Substitutions in a minibinder against Cohnella FlgN

The target is the flagellar protein FlgN from Cohnella.

Target sequence: MALERLYESMEILLGQHEKLLEMSEQKRQAIIRNDVSLLNELTTKESRLVRLIAETEQQRNQAVSDYYAAKGLRATSSATVSTIIRMETSFRDKERLTNLGERLTDVVNRLRSLNDLNTQLLRQAMEFNEFSINLLSGTDDDDVVYKRPVDQAGYSANARIFDSRA

Starting minibinder sequence: MKKKKVLKIFEKVIDKMEKVVEILKDVDDEDDEEDDRDKPDDDDDDEEEDEEERQYKLLKALYEAQKALGDILELIMFFMLGGD

Backbone model:
């Protein structure tokens, strides 16, 4: 029962993270196209999904506590999926937990990589926009201005959007 | 790291991300003000600078949300999966 609720919460977490990955890919494309409206929408949805992930994590923590209680043990703050896998003696349950843990790790690692890319792309967009503001205000600061021409070519489309129509 | 401490950090990062969403909404509301019908201020270049500053505020908020999401992903790796 506790182990089944642990599986269920982990399956939900996996689906939630797979949804995050889908949105992160959409976000990458939206950044490249300077689709700020879509970026706002995706970020708002991600914030809601992160809150849901926190709720599901609480459900998982409760299932972990119930697992420990069923074994006559006290749940500690170090109770992780890896710890339960080491404690579990059933080969079938150990295999299922390992599989879920590996799938979650894979999705989160893919998310980390895509999130790093999206963070770098947004940083470049933010710095280019800041440079454009400085040029319009008559401020000429050289420390950020010289991004690679490839990046500026992508921002040329974005800069025309900043001109309100282009 | 203690479970209570990790949960507290997790909540703080979520709060940060939600504050970013509020900033995004505030900037969108300013965009809706664009239809002030008595704005024939073609001599007023502040409108173009305001739009670029608005875009910068949006991009900065989005960047902060990305960093918050990255922190959440690191916490998930460490706390739930026995992070290596």
């Amino acid at each position: 029962m506790a182990l089944e609720r642990l599986y269920e919460s982990m399956e939900i977490l996996l689906g939630q993270h797979e949804k995050l990955l889908e949105m992160s890919e959409q976000k990458r494309q939206a950044i490249i196209r300077n689709d700020v409206s879509l970026l706002n929408e995706l970020t708002t949805k991600e914030s809601r999904l992160v809150r849901l992930i926190a709720e599901t994590e609480q459900q998982r923590n409760q299932a972990v506590s119930d697992y420990y209680a069923a074994k006559g043990l006290r749940a500690t703050s170090s109770a992780t999926v890896s710890t339960i896998i080491r404690m579990e003696t059933s080969f079938r349950d150990k295999e299922r937990l390992t599989n879920l843990g590996e799938r979650l790790t894979d999705v989160v690692n893919r998310l980390r990589s895509l999130n790093d890319l999206n963070t770098q792309l947004l940083r470049q967009a933010m710095e280019f926009n800041e440079f454009s503001i400085n040029l319009l205000s008559g401020t000429d600061d050289d420390d950020v201005v010289y991004k690679r021409p490839v990046d500026q070519a992508g921002y040329s489309a974005n800069a025309r959007i900043f001109d309100s129509r282009a | 790291m203690k479970k209570k401490k990790v949960l507290k950090i997790f909540e703080k990062v979520i709060d940060k991300m939600e504050k970013v969403v509020e900033i995004l909404k505030d900037v969108d509301d300013e965009d809706d003000e664009e239809d002030d019908r008595d704005k024939p201020d073609d001599d007023d270049d502040d409108e173009e600078e305001d739009e670029e500053e608005r875009q910068y505020k949006l991009l900065k908020a989005l960047y902060e949300a990305q960093k918050a999401l990255g922190d959440i992903l690191e916490l998930i790796m460490f706390f739930m999966l026995g992070g290596d």

All structures and all gains or losses in binding described here are computational predictions that no experiment has confirmed.

Trial 1 makes the substitution L24->Q in the binder's first helix, and the variant ties in silico with the starting design, which is the baseline. Leucine rests against target T43, whereas glutamine hydrogen bonds to target N40. Elsewhere, binder Q66 loses its hydrogen bond to target N115 and binder L69 loses contact with the same residue. The gains and losses may cancel, and L24 is kept.

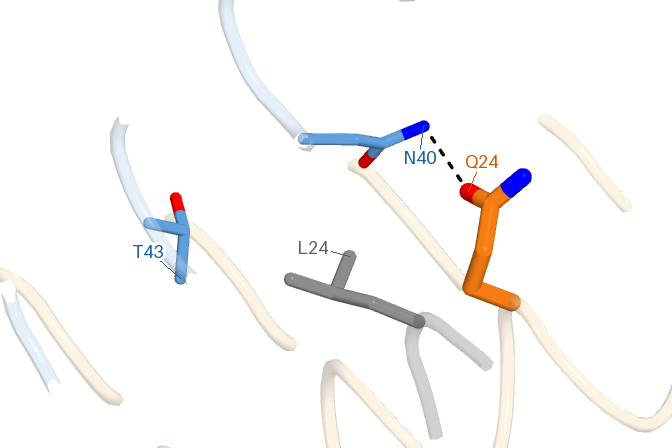
Binder L24->Q near target N40 and T43, with the old side chain in gray, the new one in orange and target residues in blue. These views use one predicted model apiece and draw its polar contacts as dashes; some don't hold up in repeat predictions, and the text doesn't count them.

Trial 2 combines E18->D in the first helix with G82->E in the binder's terminal loop. The calculation has no real preference between this pair and the baseline. Aspartate is shorter than glutamate but keeps the salt bridge to target R51. Glycine 82 only grazes target T80, and glutamate finds no lasting partner there. Binder L24, D28 and I72 lose contacts at little apparent cost. Neither substitution is kept.

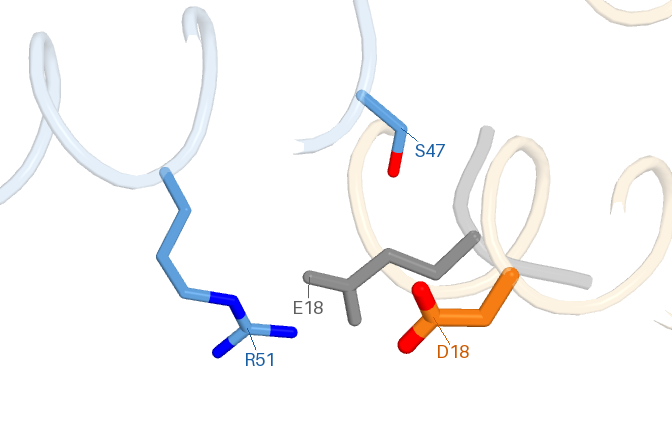
Binder E18->D beside target S47 and R51.

Trial 3 introduces F10->W and Q55->K, one in each helix, and performs about as well as the baseline in silico. Phenylalanine lies against target A54, and the larger tryptophan ring also reaches I53. Lysine 55 settles against target N129, which glutamine only brushes. Binder E52 gains a hydrogen bond to that asparagine but leaves target L136, and binder D28 loses its hydrogen bond to target N40. The added contacts bring no net benefit, so the baseline stands.

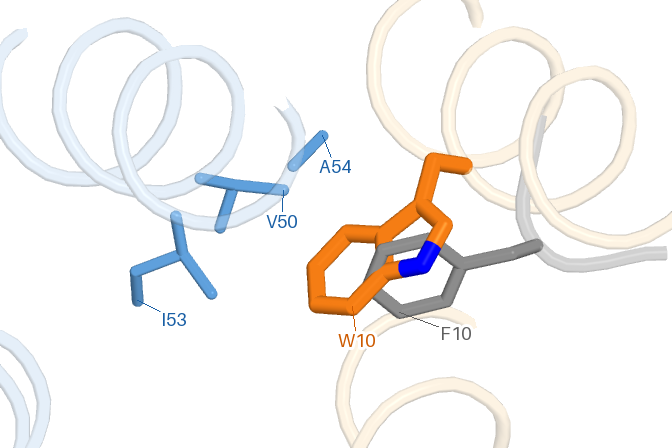
Binder F10->W with target V50, I53 and A54.

In trial 4, E49->P early in the binder's second helix leaves the computed result essentially unchanged. Glutamate makes only glancing contact with target L136 and S137, and proline makes none that persists. Proline usually disrupts helices but is better tolerated near their start, which may explain why it does no evident harm. It is not adopted.

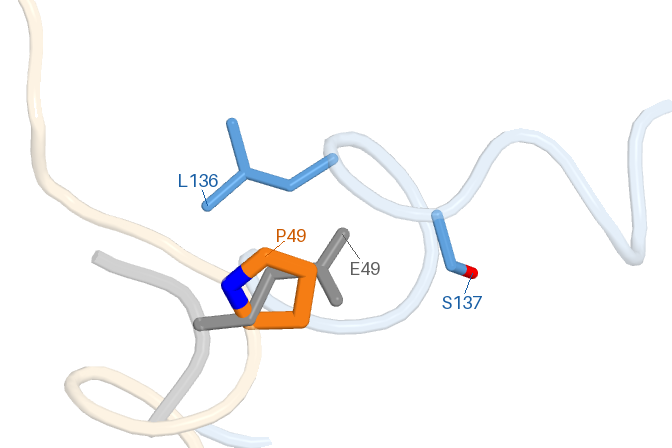
Binder E49->P near target L136 and S137.

Trial 5 pairs L59->A with Q66->M, both in the second helix, and comes out level with the baseline in the calculation. Leucine 59 sits against target A125, M126 and N129, while alanine scarcely reaches the surface. Methionine 66 gives up glutamine's side-chain hydrogen bonds to target K27 and N115, but lies along those residues, N118 and L122. Binder F10, V13 and M17 gain contacts as L24, D28 and Y56 lose some. One substitution could be masking the other, so neither is shown to be harmless alone, and both are dropped.

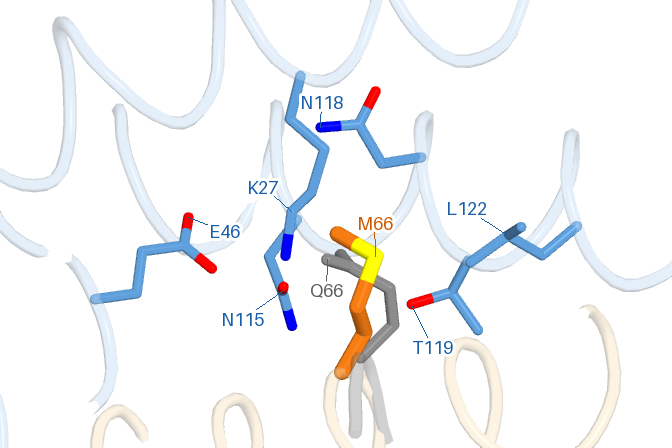
Binder Q66->M among target K27, E46, N115, N118, T119 and L122.

Trial 6 tests L58->H with Y63->F in the second helix. The pair is neither favored nor disfavored by the calculation. Histidine keeps leucine's contact with target V36 and adds a hydrogen bond to N40. Phenylalanine covers the same target residues as tyrosine, namely T119, L122, R123 and M126, which suggests that the ring matters more than the hydroxyl group. The baseline is unchanged.

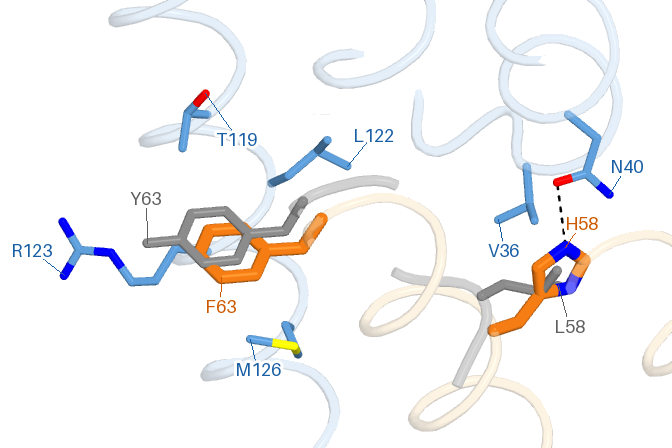
Binder Y63->F and L58->H with target V36, N40, T119, L122, R123 and M126.

Trial 7 makes E53->D in the second helix and matches the baseline in silico. Glutamate leans on target I133, and the shorter aspartate almost loses touch with it. That contact therefore seems to contribute little. E53 stays.

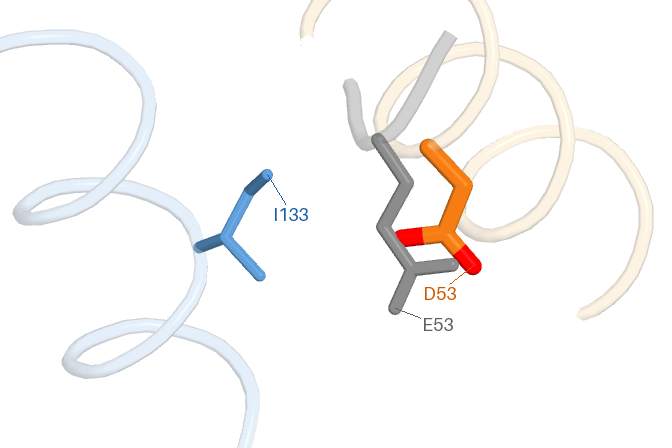
Binder E53->D next to target I133.

Trial 8 combines Y56->K and L73->V in the second helix, and the variant outperforms the baseline in silico. Tyrosine 56 lies across target M126, E130 and I133, with a backbone hydrogen bond to N129. Lysine trades these contacts for a salt bridge to E130, placing a positive charge beside an acidic side chain. Valine 73 retains leucine's contacts with target L111 and R112 but no longer reaches N115. Binder E52, M77 and M80 also lose some contacts.

The salt bridge is a plausible source of the gain, although the substitutions arrive together and the credit cannot be divided. Both are carried forward, and this variant becomes the baseline.

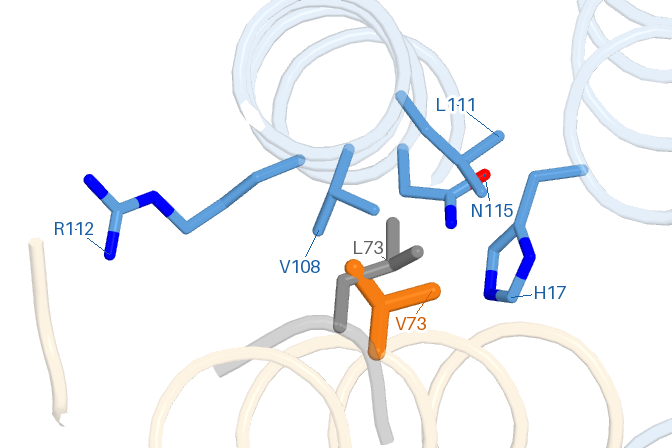
Binder L73->V with target H17, V108, L111, R112 and N115.

Trial 9 applies L62->M and V73->R to the second helix and is disfavored by the calculation. Methionine adds target I31 and L122 to leucine's contact with L39. Arginine adds target V108 to valine's contacts with L111 and R112, while binder M77 and M80 rearrange their contacts nearby. Although both new side chains touch more of the target, arginine brings a positive charge close to R112 and into a partly nonpolar patch. This may be the cost, but a role for methionine cannot be excluded. The baseline keeps L62 and V73.

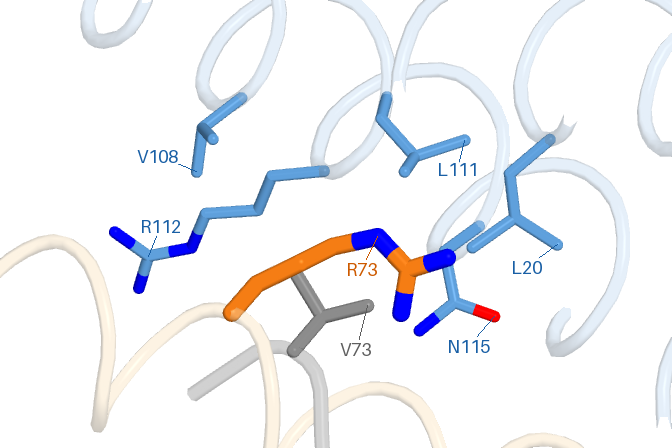
Binder V73->R with target L20, V108, L111, R112 and N115.

Trial 10, E18->H together with E49->Q, underperforms in silico. Histidine 18 hydrogen bonds to target R51 and to the backbone of S47, but the salt bridge to R51 is gone. Position 49 has no stable contact before or after, and binder L24 slips away from target N40. Since the pair containing aspartate 18 keeps the salt bridge and holds level, the loss of negative charge at 18 is the likelier cause. Both substitutions are discarded.

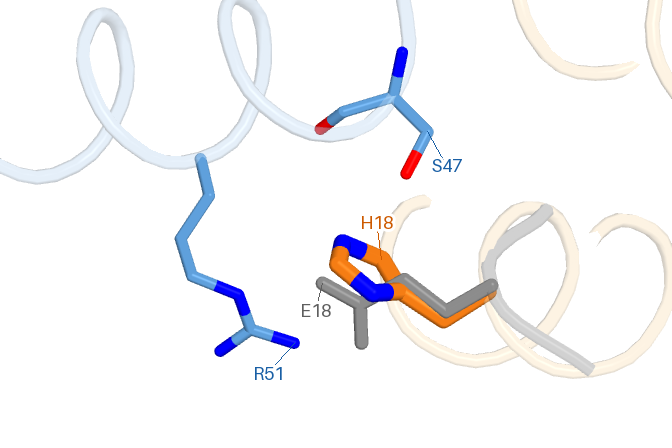
Binder E18->H beside target S47 and R51.

In trial 11, the calculation disfavors E74->F, a single substitution in the second helix. Glutamate lies against target R112 and forms a salt bridge with it, despite the like charge of target D116 nearby. Phenylalanine makes no persistent contact with the target, and binder E52 also loses its contact with target I133. Removing the salt bridge appears to cost more than is gained by relieving any repulsion from D116. E74 is retained.

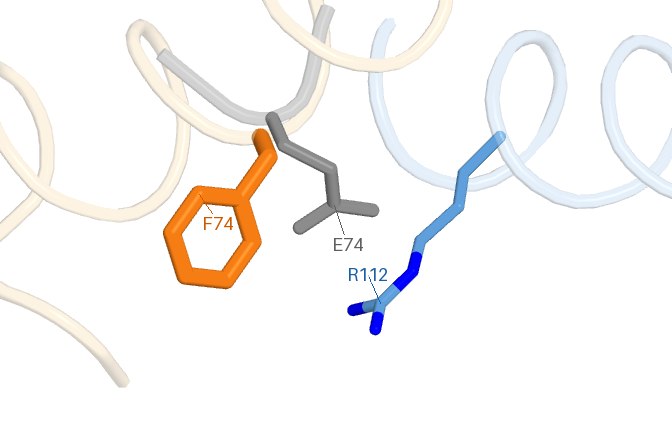
Binder E74->F near target R112.

Trial 12 makes Y63->Q and F79->Y in the second helix, and the result underperforms the baseline in silico. Tyrosine 63 rests on target L122, R123 and M126, which glutamine only skims. At position 79, phenylalanine contacts target E57, whereas tyrosine merely brushes T80. New contacts from binder V21 and M80 do not compensate. Both positions lose packing, so either could be responsible, and neither substitution is kept.

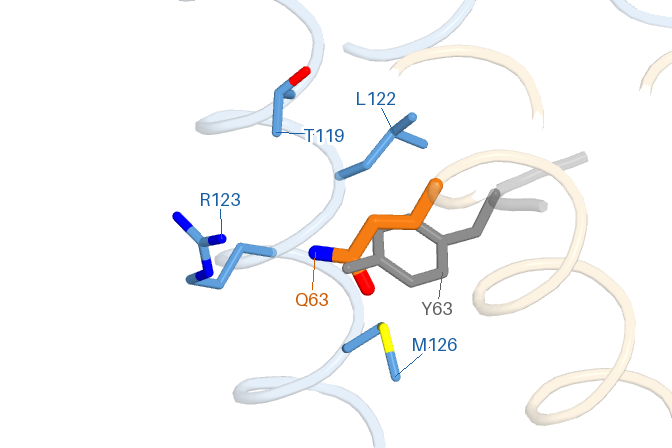
Binder Y63->Q with target T119, L122, R123 and M126.

With L58->N, trial 13 is on a par with the baseline in the calculation. In this baseline, leucine makes only faint contact with target V36 and N40. Asparagine forms a hydrogen bond to N40, as histidine does in trial 6, again without a net gain. Such a bond may do little more than replace one to water. L58 remains.

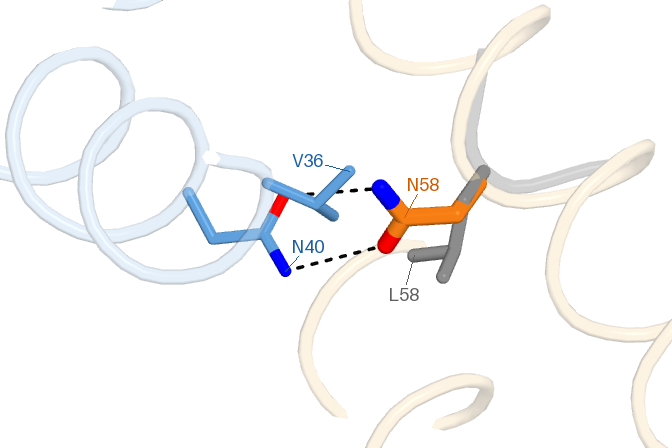
Binder L58->N near target V36 and N40.

Trial 14 joins D28->E in the first helix to Y63->L in the second and is disfavored by the calculation. Aspartate 28 is only marginally in contact with target N40, and glutamate has no steady partner. Leucine 63 is hydrophobic, yet like glutamine it fails to reproduce tyrosine's packing against target L122, R123 and M126. Across the trials, phenylalanine preserves this packing and holds level, while both nonaromatic replacements accompany a decline. This points to a need for a broad, flat ring, though none of these substitutions is tested alone. The baseline stands.

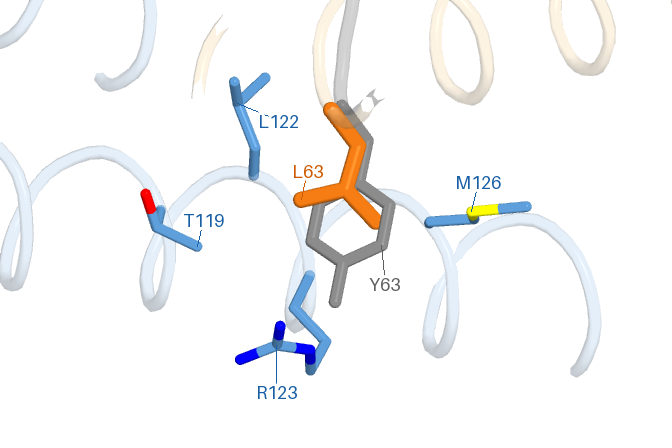
Binder Y63->L with target T119, L122, R123 and M126.

Trial 15 combines M77->Q, late in the second helix, with G82->Y in the loop beyond it. The variant underperforms in silico by a wide margin. In the baseline, methionine lies against target V108 and N109, and glycine just grazes T80. The variant cannot be placed reliably on the target, so no new contacts are available to explain the result. A polar amide may be a poor partner for V108, or the loop may lack room for a bulky ring, although it accepts glutamate in trial 2. Both substitutions are rejected.

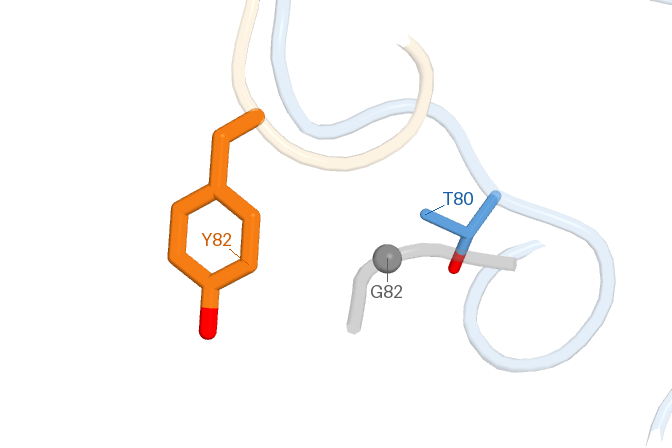
Binder G82->Y near target T80, with the variant overlaid on the baseline's pose.

Trial 16 makes E52->I in the second helix and is favored by the calculation. Glutamate contacts target I133. Isoleucine keeps that contact, extends to L136 and makes a backbone hydrogen bond to N129, while binder E49 also comes to rest against L136. Glutamate makes similar contacts in the starting design, so the benefit probably comes from their chemistry, with a nonpolar side chain replacing a charge beside hydrophobic target residues. The substitution is kept.

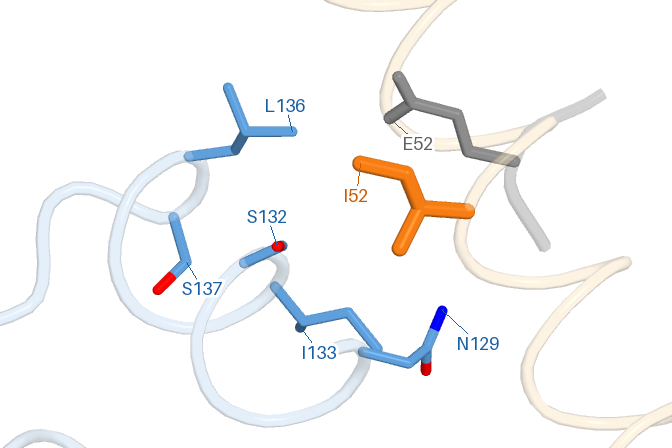
Binder E52->I with target N129, S132, I133, L136 and S137.

The best design overall thus carries E52->I, Y56->K and L73->V, and it outperforms the starting design in silico by a large margin, with a confidently predicted interface.

Final minibinder sequence: MKKKKVLKIFEKVIDKMEKVVEILKDVDDEDDEEDDRDKPDDDDDDEEEDEIERQKKLLKALYEAQKALGDIVELIMFFMLGGD

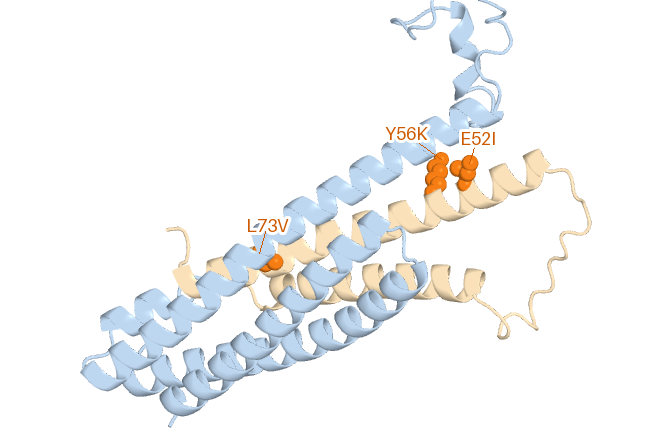
The final complex, with the target in pale blue, the binder in pale orange and the side chains that differ from the start as orange spheres.

The predictions favor a binder that combines nonpolar packing with well-placed complementary charges. On the first helix, binder F10, V13, I14, M17, V20 and V21 cover the target surface around T43, V50 and A54, although most of these positions are untested. On the second, the preferred arrangement has a hydrophobic residue at 52 against target I133 and L136, an aromatic ring at 63 over target L122, R123 and M126, and an aliphatic residue such as valine at 73. Binder I76, M77 and M80 continue the packing around target L104 and V108. The favored charges are an acid at 18 for target R51, an acid at 74 for target R112 and lysine at 56 for target E130, the last supported only in combination with V73.

Binder positions 24, 49, 53 and 58 tolerate the substitutions tried alone, and extra hydrogen bonds to target N40 bring no predicted gain. The calculations argue most directly against trading the acid at 74 for phenylalanine. From paired substitutions, they also argue against losing the acid at 18 or the ring at 63, against placing arginine at 73 and, most strongly, against combining glutamine at 77 with tyrosine at 82.